# An antibody Fv against the sulfur reduction protein DsrE

The target was DsrE, a bacterial sulfur reduction protein, represented here by a sequence that may be a single domain.

Target sequence: MDKTLAFIITKDKHINYIVGLVSAAAKKNYDIKIFIMDRGVFLTENDKFISIIKKNNIGNVSVCEYSCNVNGVSSRTKEFNYASQFENAKMINKLKKHDRIVLF

Starting Fv: VH: EVQLVQSGAEVKEPGSSVKVSCKASGGTFGSSFISWVRQAPGQGLEWMGVIIPRWNAANYAQKFQGRVTITADESTTTVYMELSSLRSDDTALYYCARQTLMEVDESFGVIILDPWGQGTLVTVSS VL: AIRMTQSPSSLSASVGDRVTITCRASQSISRYLNWYQQKPGKAPKVLIYGASSLQSGVPSRFSGSGSGTDFTLTISRLQPEDFATYYCQQLTLTGSSFGGGTKVEIK

Predicted starting complex, target first:
Amino acid sequence: MDKTLAFIITKDKHINYIVGLVSAAAKKNYDIKIFIMDRGVFLTENDKFISIIKKNNIGNVSVCEYSCNVNGVSSRTKEFNYASQFENAKMINKLKKHDRIVLF
Amino acid sequence: EVQLVQSGAEVKEPGSSVKVSCKASGGTFGSSFISWVRQAPGQGLEWMGVIIPRWNAANYAQKFQGRVTITADESTTTVYMELSSLRSDDTALYYCARQTLMEVDESFGVIILDPWGQGTLVTVSS
Amino acid sequence: AIRMTQSPSSLSASVGDRVTITCRASQSISRYLNWYQQKPGKAPKVLIYGASSLQSGVPSRFSGSGSGTDFTLTISRLQPEDFATYYCQQLTLTGSSFGGGTKVEIK
Repeated sequence: MDKTLAFIITKDKHINYIVGLVSAAAKKNYDIKIFIMDRGVFLTENDKFISIIKKNNIGNVSVCEYSCNVNGVSSRTKEFNYASQFENAKMINKLKKHDRIVLF
Repeated sequence: EVQLVQSGAEVKEPGSSVKVSCKASGGTFGSSFISWVRQAPGQGLEWMGVIIPRWNAANYAQKFQGRVTITADESTTTVYMELSSLRSDDTALYYCARQTLMEVDESFGVIILDPWGQGTLVTVSS
Repeated sequence: AIRMTQSPSSLSASVGDRVTITCRASQSISRYLNWYQQKPGKAPKVLIYGASSLQSGVPSRFSGSGSGTDFTLTISRLQPEDFATYYCQQLTLTGSSFGGGTKVEIK
């Protein structure tokens, strides 16, 4: 049974490290969920990040639309789900006790 | 229903650290976000940071980054806030509060702070 | 970071008065604004969430309005128990800022 590994990305630092961890998790058959908020929304404009999402066919990338507006991130990437902070909170609250979370 | 009970008042020397506890009872612990907010005497409310207790996943206000550490112990349903390198302007009442989802309509909702702990007075003497 | 500017910082009013408190955000925050009441020696309690939704148990004389950058809290007929300090708040999952507060005092 696959475990869920959730990434909560709140900062635009350490992009190469984040890309490396997400890529490694995808190869280990984790159910990957990515939540992007605050300054982390700048990753949605980063070509390295977008590329690893596409290459690994990661379907669960949720981006806080409010954080995008506050940080002036107006571009939208079709692979990402742009949702309210409330919807992102609901998705995080549904994570199970045995799931794993990494916060950046 | 859900209650947050904080540790008692503390008097600290400048340059030291303080660790305030916040014990949750009732309701769900672990996946609920817990915020820390402080209030200096005669001043307004200042948000410090937040934690998801089950995973010890924390985020901090920029002002406190590098000085604050928020942690949790799920086995005791307790969250901790540690503030280091204390100065006199860190004298304040420190609150923990639970982040609660409030539905406004089927497509819109917000997050509030409810409930709050009773507050812990930290005094940094000169 | 989003700055929340409250005005006035204090006001004096009599029982029965209509009281209006304003909050301005430095950037649009849509309806992501909450109002809290704090009495001396007590933790804050939420009055209004999402700009205009009344929390359970809060009297209907409290109302909120606004969206974007400009928000208003109104007390239509001030009661003795309403003398307190009021705060607006912008809150996300991972960050928040409060207004500076408005102290409502007996005239």

The site combined helical residues of the target (including Y66, V70, Q85, F86 and A89), strand residues (including I101 and L103) and loops bearing T10, K11, M37, D38 and L95 to D99. Numbering runs sequentially along each chain and follows no antibody scheme. All structures and outcomes below were model predictions, untested by experiment. Each design was built on the best so far, called the current lead, and compared with it.

## The heavy-chain loops

Design 1 combined heavy-chain L101T and G109I. L101 had packed against target F86, A89 and K90, while G109 only grazed F86. Predicted binding by this variant trailed far behind that of the current lead, the starting Fv. No reliable complex emerged. A shorter, polar threonine may have covered the helix poorly, or isoleucine may have strained the loop.

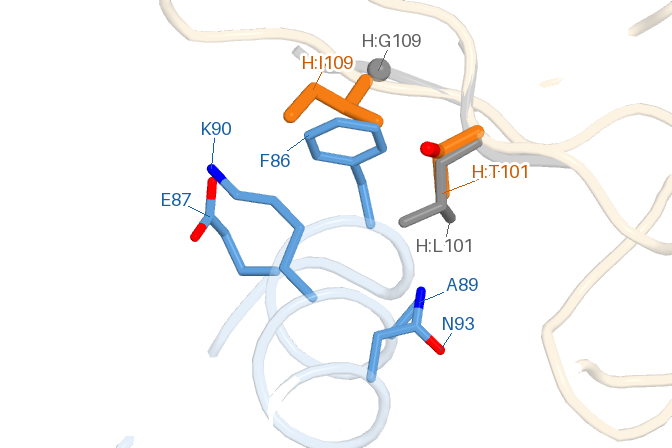
Heavy-chain L101T and G109I, laid onto the earlier pose near target F86, A89 and K90, with old side chains gray, new ones orange and target residues blue. Each close-up shows one of several predicted models, with close polar atoms joined by dashes; only those that persist from model to model count as bonds in the text.

Design 2 introduced heavy-chain R54V and I111G. R54 had rested on target K97, and I111 had brushed Q85 and A89. This binder was predicted to underperform the current lead badly, and its position on the target was uncertain. Both substitutions removed side-chain bulk, but their effects could not be separated.

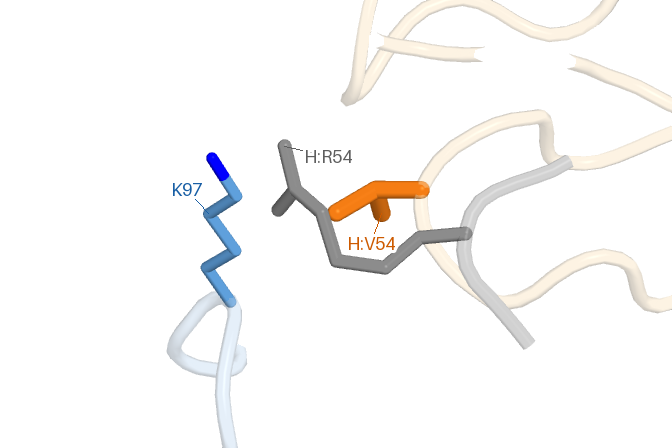
Heavy-chain R54V beside target K97.

## Around target V70 and F86

Design 3 tested light-chain Q27Y. The glutamine had packed on target V70 and hydrogen-bonded to its backbone. The substitution left predicted affinity about unchanged. Tyrosine kept the packing without the hydrogen bond, and heavy-chain E103 gained contact with target F86. That bond was apparently dispensable, and the lead kept Q27.

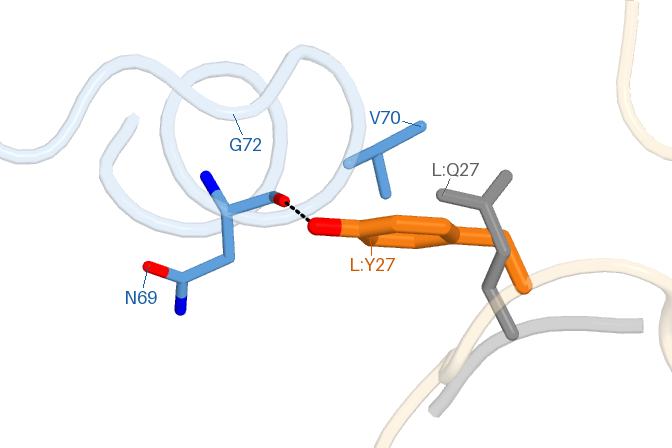
Light-chain Q27Y near target N69, V70 and G72.

Design 4 paired heavy-chain V110I with light-chain L91N, at positions that had only skimmed target F86 and Q85, respectively. The pair amounted to a gain in predicted binding, and both were carried into a new lead. Heavy-chain I110 remained marginal, while light-chain N91 formed a hydrogen bond to target Q85 through its own backbone. This suggested a small adjustment of CDR-L3, although neither substitution could be credited alone.

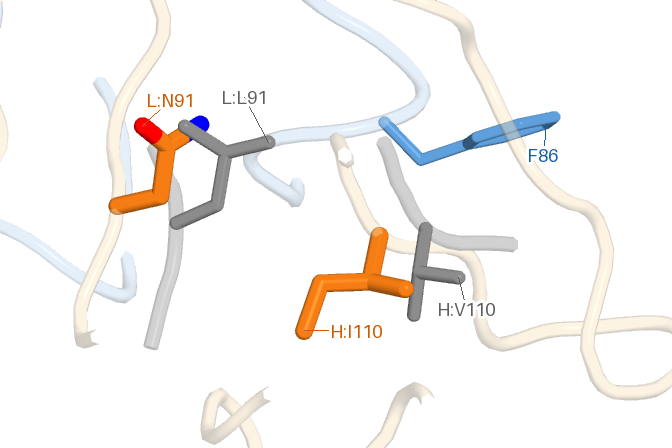
Light-chain L91N and heavy-chain V110I, with target F86.

Design 5 made heavy-chain G109D, replacing the glycine at the edge of target F86. Here the substitution lowered predicted binding. Aspartate packed on F86 and light-chain L93 reached target N88, but light-chain N91 lost its bond to Q85. A carboxylate is a poor partner for an aromatic face, and the loop may also have needed the flexibility of glycine.

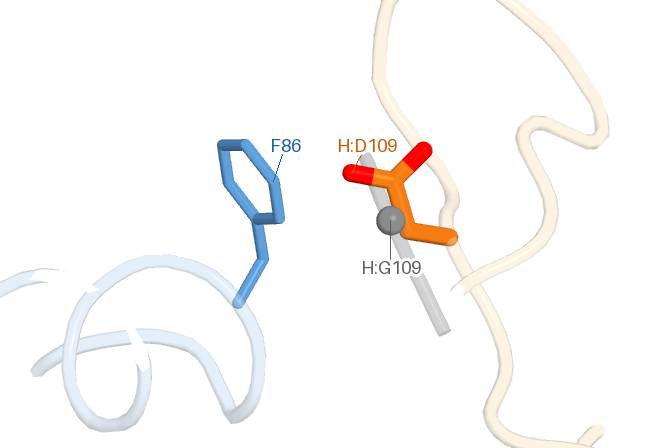
Heavy-chain G109D beside target F86.

Design 6 tried light-chain S28I, where serine had made only glancing contact with target V70. Predicted binding resembled that of the current lead, which was retained. Isoleucine hardly reached V70 either, so its extra hydrophobic surface probably went unused.

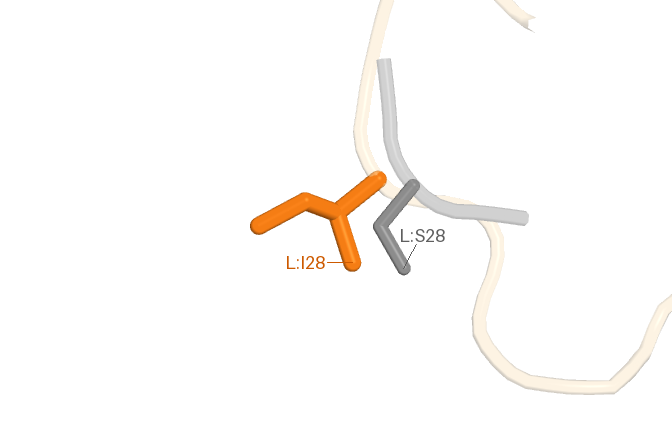
Light-chain S28I, with no target residue close enough to be drawn.

## The hydrophobic face and its margins

Design 7 combined heavy-chain I110M with light-chain L93D. I110 had lain at the fringe of target F86, whereas L93 had packed on M37 and A89. The binder was predicted to fare far worse than the current lead and could not be placed reliably. Burying a charge against two nonpolar side chains was a plausible cause, though the methionine may have contributed.

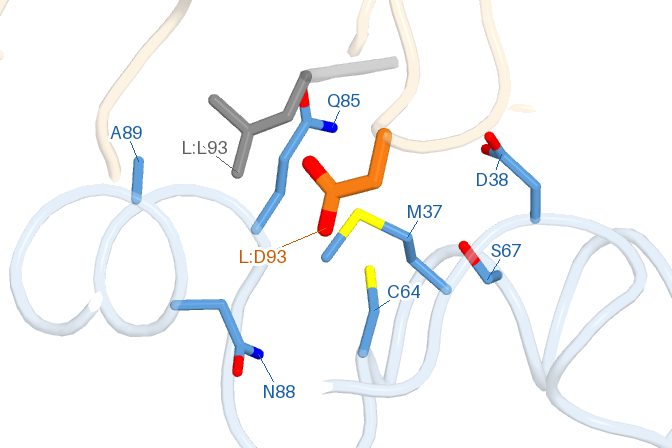
Light-chain L93D, laid onto the earlier pose near target M37, D38 and A89.

Design 8 carried heavy-chain A57M and I111T. A57 had packed on target L103, and I111 on Q85. Together the substitutions sharply lowered predicted affinity, leaving no dependable binding geometry. Methionine may have crowded the target strand. Alternatively, CDR-H3 may have needed its isoleucine, which design 2 had also removed.

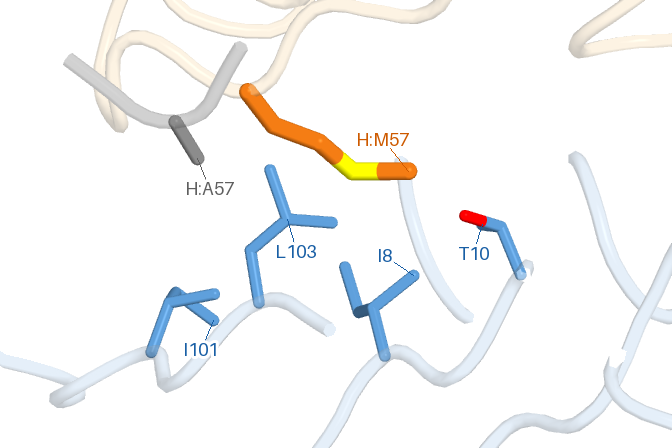
Heavy-chain A57M near target I8, T10, I101 and L103.

Design 9 joined heavy-chain G109D to light-chain S28K. The original residues had been marginal neighbors of target F86 and V70, respectively. The combination was a loss for predicted binding. Heavy-chain D109 again packed on F86, and the backbone bond to target Q85 passed from light-chain N91 to L93. Light-chain K28 stayed peripheral, so the aspartate, already unfavorable alone, was the likelier cause.

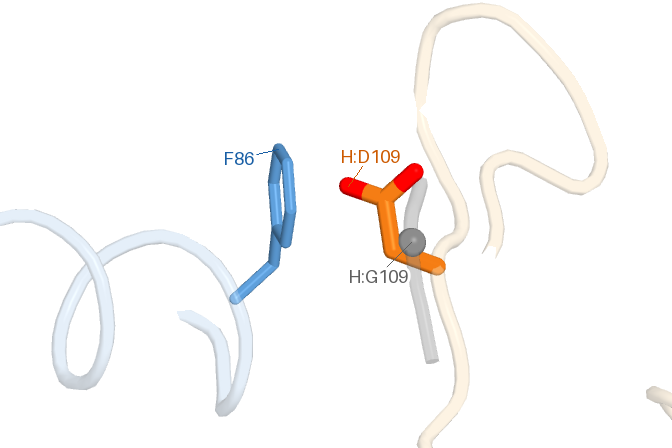
Heavy-chain G109D next to target F86.

Design 10 tested light-chain L93Y alone, replacing the leucine seated on target M37 and A89. Here predicted binding fell steeply, and no credible complex was obtained. The larger, rigid ring probably did not fit. Taken with design 7, this suggested a space suited to a medium-sized aliphatic side chain.

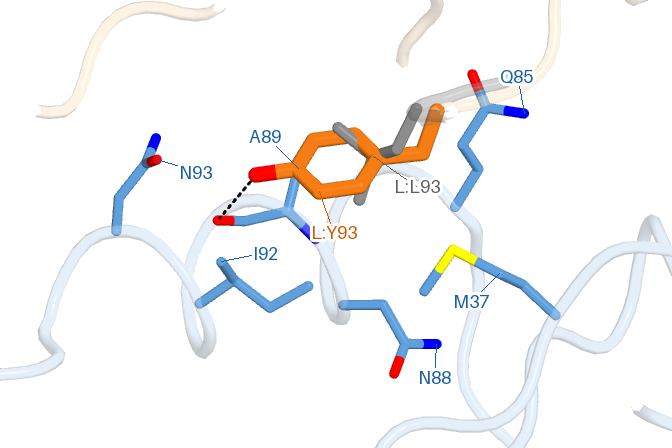
Light-chain L93Y near target M37, Q85, A89 and I92.

Design 11 introduced heavy-chain E103F, where glutamate had packed on target F86. Predicted binding by the variant trailed that of the current lead. Phenylalanine also packed on F86, so the contacts did not explain the decline. Bringing two aromatic rings together was evidently no guarantee of improvement.

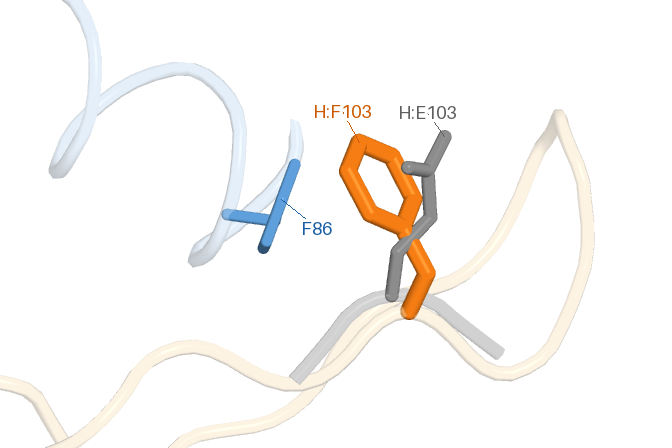
Heavy-chain E103F beside target F86.

Design 12 paired heavy-chain G109S with light-chain Y32D. G109 had bordered target F86, and Y32 had packed on Y66 and Q85. This binder was predicted to underperform the current lead by a wide margin, with no well-defined placement. Aspartate may have removed nonpolar cover from target Y66, but the loss of the glycine offered a second explanation.

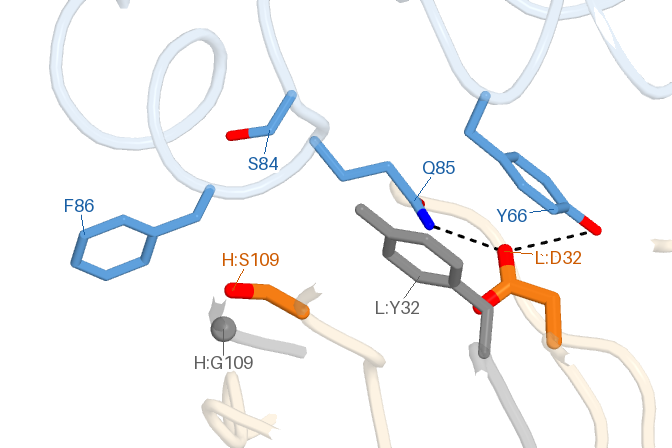
Light-chain Y32D and heavy-chain G109S near target Y66, Q85 and F86.

## The target loops and the rim

Design 13 made light-chain G95S, at a glycine that had scarcely reached target D38. The substitution raised predicted affinity and was kept in the new lead. Serine hydrogen-bonded to D38, and light-chain T92 now packed against the same residue. A small hydroxyl donor probably suited the carboxylate, which already accepted a bond from light-chain T94.

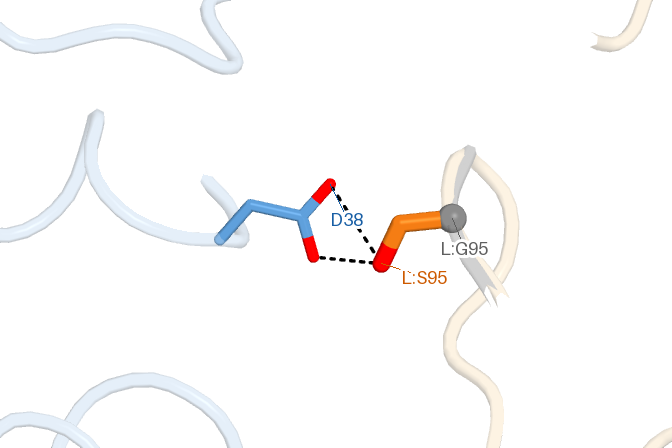
Light-chain G95S beside target D38.

Design 14 combined heavy-chain N59M and G109I. N59 had hydrogen-bonded to target T10 and K11 and packed on T10 and L103, while G109 had grazed F86. The pair was a large loss for predicted binding. M59 kept the packing but neither hydrogen bond, and I109 packed on F86. Elsewhere, heavy-chain S31 and I111 gained contact with target N93 and Q85, respectively. However, heavy-chain W55 lost its bond to the target D99 backbone, A57 left target L103, and L101 left target A89. The heavy chain seemed to have shifted, through either substitution or both.

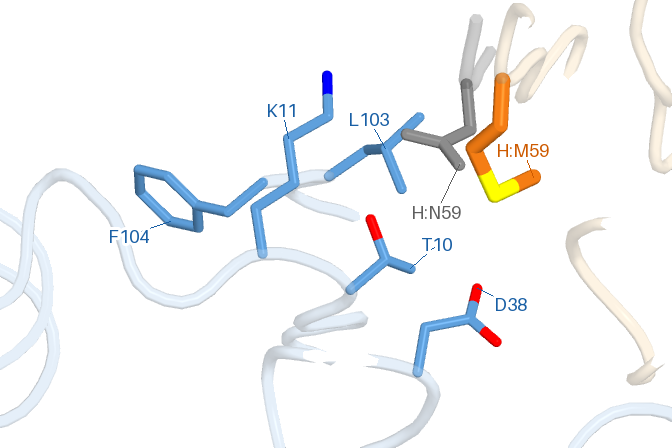
Heavy-chain N59M near target T10, K11 and L103.

Design 15 tested heavy-chain W55Y. Tryptophan had packed on target L95 and I101 and hydrogen-bonded to the D99 backbone. Here the substitution raised predicted binding, and the variant became the current lead. Tyrosine bonded to the backbone of target L95 and K96 and packed on D99 and I101, while heavy-chain A57 also reached I101. The narrower ring probably placed its hydroxyl well within the target loop while preserving aromatic packing.

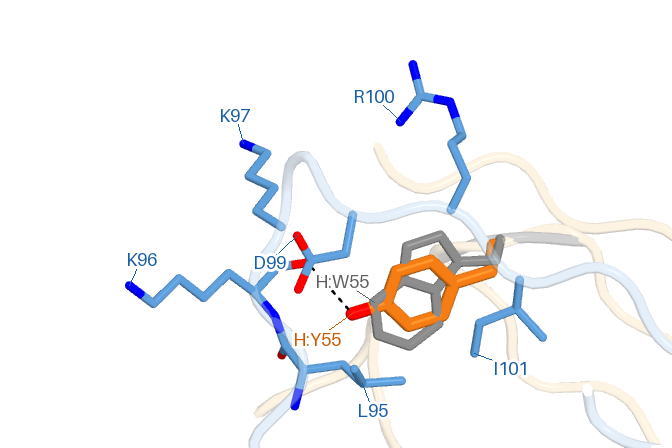
Heavy-chain W55Y among target L95, K96, D99 and I101.

Design 16 introduced heavy-chain Y55H and N59D. Y55 had made the contacts just described, and N59 had bonded to target T10 and K11 and packed on L103. Predicted binding fell short of that of the current lead. H55 packed on target K97, D99 and I101 and bonded to the D99 backbone in place of L95 and K96. D59 kept its T10 and L103 contacts and formed a salt bridge with K11. Heavy-chain S31 gained packing and a hydrogen bond at target N93, while heavy-chain A57 lost L103. Histidine may have been too short to replace tyrosine, or the salt bridge may not have repaid the cost of desolvating aspartate.

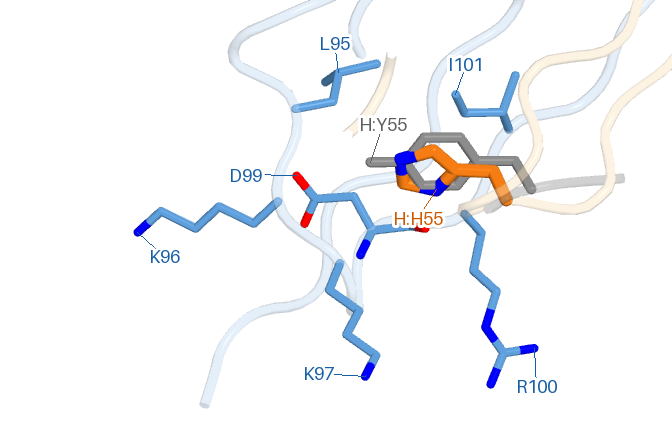
Heavy-chain Y55H among target L95, K96, K97, D99 and I101.

Design 17 paired heavy-chain S31A with light-chain Y32I. S31 had only brushed target N93, and Y32 had packed on Y66 and Q85. This binder was predicted to outperform the current lead, and both substitutions were kept. A31 packed on N93, while I32 retained Y66 and gave up Q85. Either change could have supplied the gain, but light-chain position 32 apparently did not require an aromatic ring.

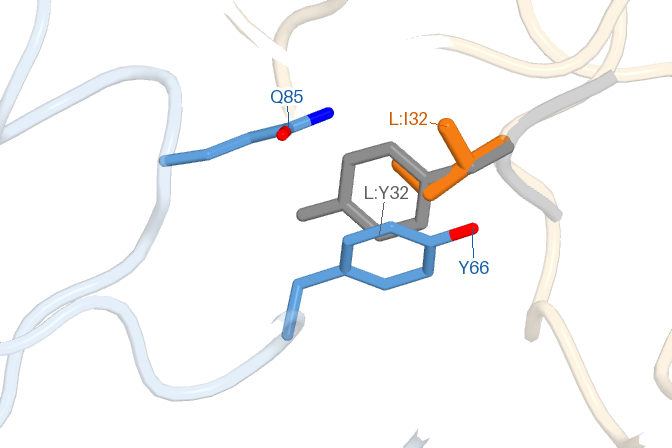
Light-chain Y32I near target Y66 and Q85.

## The whole interface

Design 17 was the best overall, with a confidently modelled interface and predicted binding far better than that of the starting Fv. It carried heavy-chain S31A, W55Y and V110I, and light-chain Y32I, L91N and G95S.

Final Fv: VH: EVQLVQSGAEVKEPGSSVKVSCKASGGTFGASFISWVRQAPGQGLEWMGVIIPRYNAANYAQKFQGRVTITADESTTTVYMELSSLRSDDTALYYCARQTLMEVDESFGIIILDPWGQGTLVTVSS VL: AIRMTQSPSSLSASVGDRVTITCRASQSISRILNWYQQKPGKAPKVLIYGASSLQSGVPSRFSGSGSGTDFTLTISRLQPEDFATYYCQQNTLTSSSFGGGTKVEIK

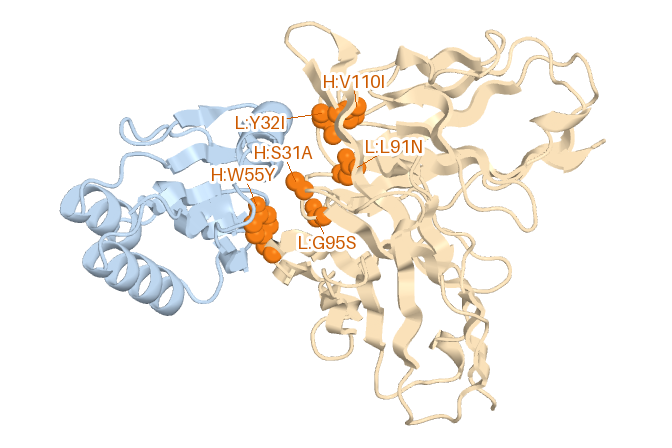
The final complex, with the target pale blue, the binder pale orange and side chains differing from the start as orange spheres.

The predictions favored nonpolar side chains of well-matched size across the hydrophobic face: light-chain L93 on target M37 and A89, heavy-chain L101 on F86 and A89, and a small heavy-chain A57 on I101 and L103. Light-chain I29 and I32 covered target Y66, and heavy-chain F33 covered I92.

The target loops were best served by neutral hydrogen-bonding groups. Light-chain T92, T94 and S95 engaged target D38, heavy-chain N59 engaged T10 and K11, and heavy-chain Y55 reached the L95 and K96 backbone. The clearest gains came from serine at light-chain 95 and tyrosine at heavy-chain 55, each tested alone.

The predictions argued against tyrosine at light-chain 93, phenylalanine at heavy-chain 103 and aspartate at heavy-chain 109, where every design lacking glycine fared worse. With less certainty, because the substitutions came in pairs, they also disfavored aspartate at light-chain 32 or 93 and replacement of heavy-chain R54, A57, N59, L101 or I111. The substitutions tested alone at light-chain 27 and 28, near target V70, offered no predicted advantage.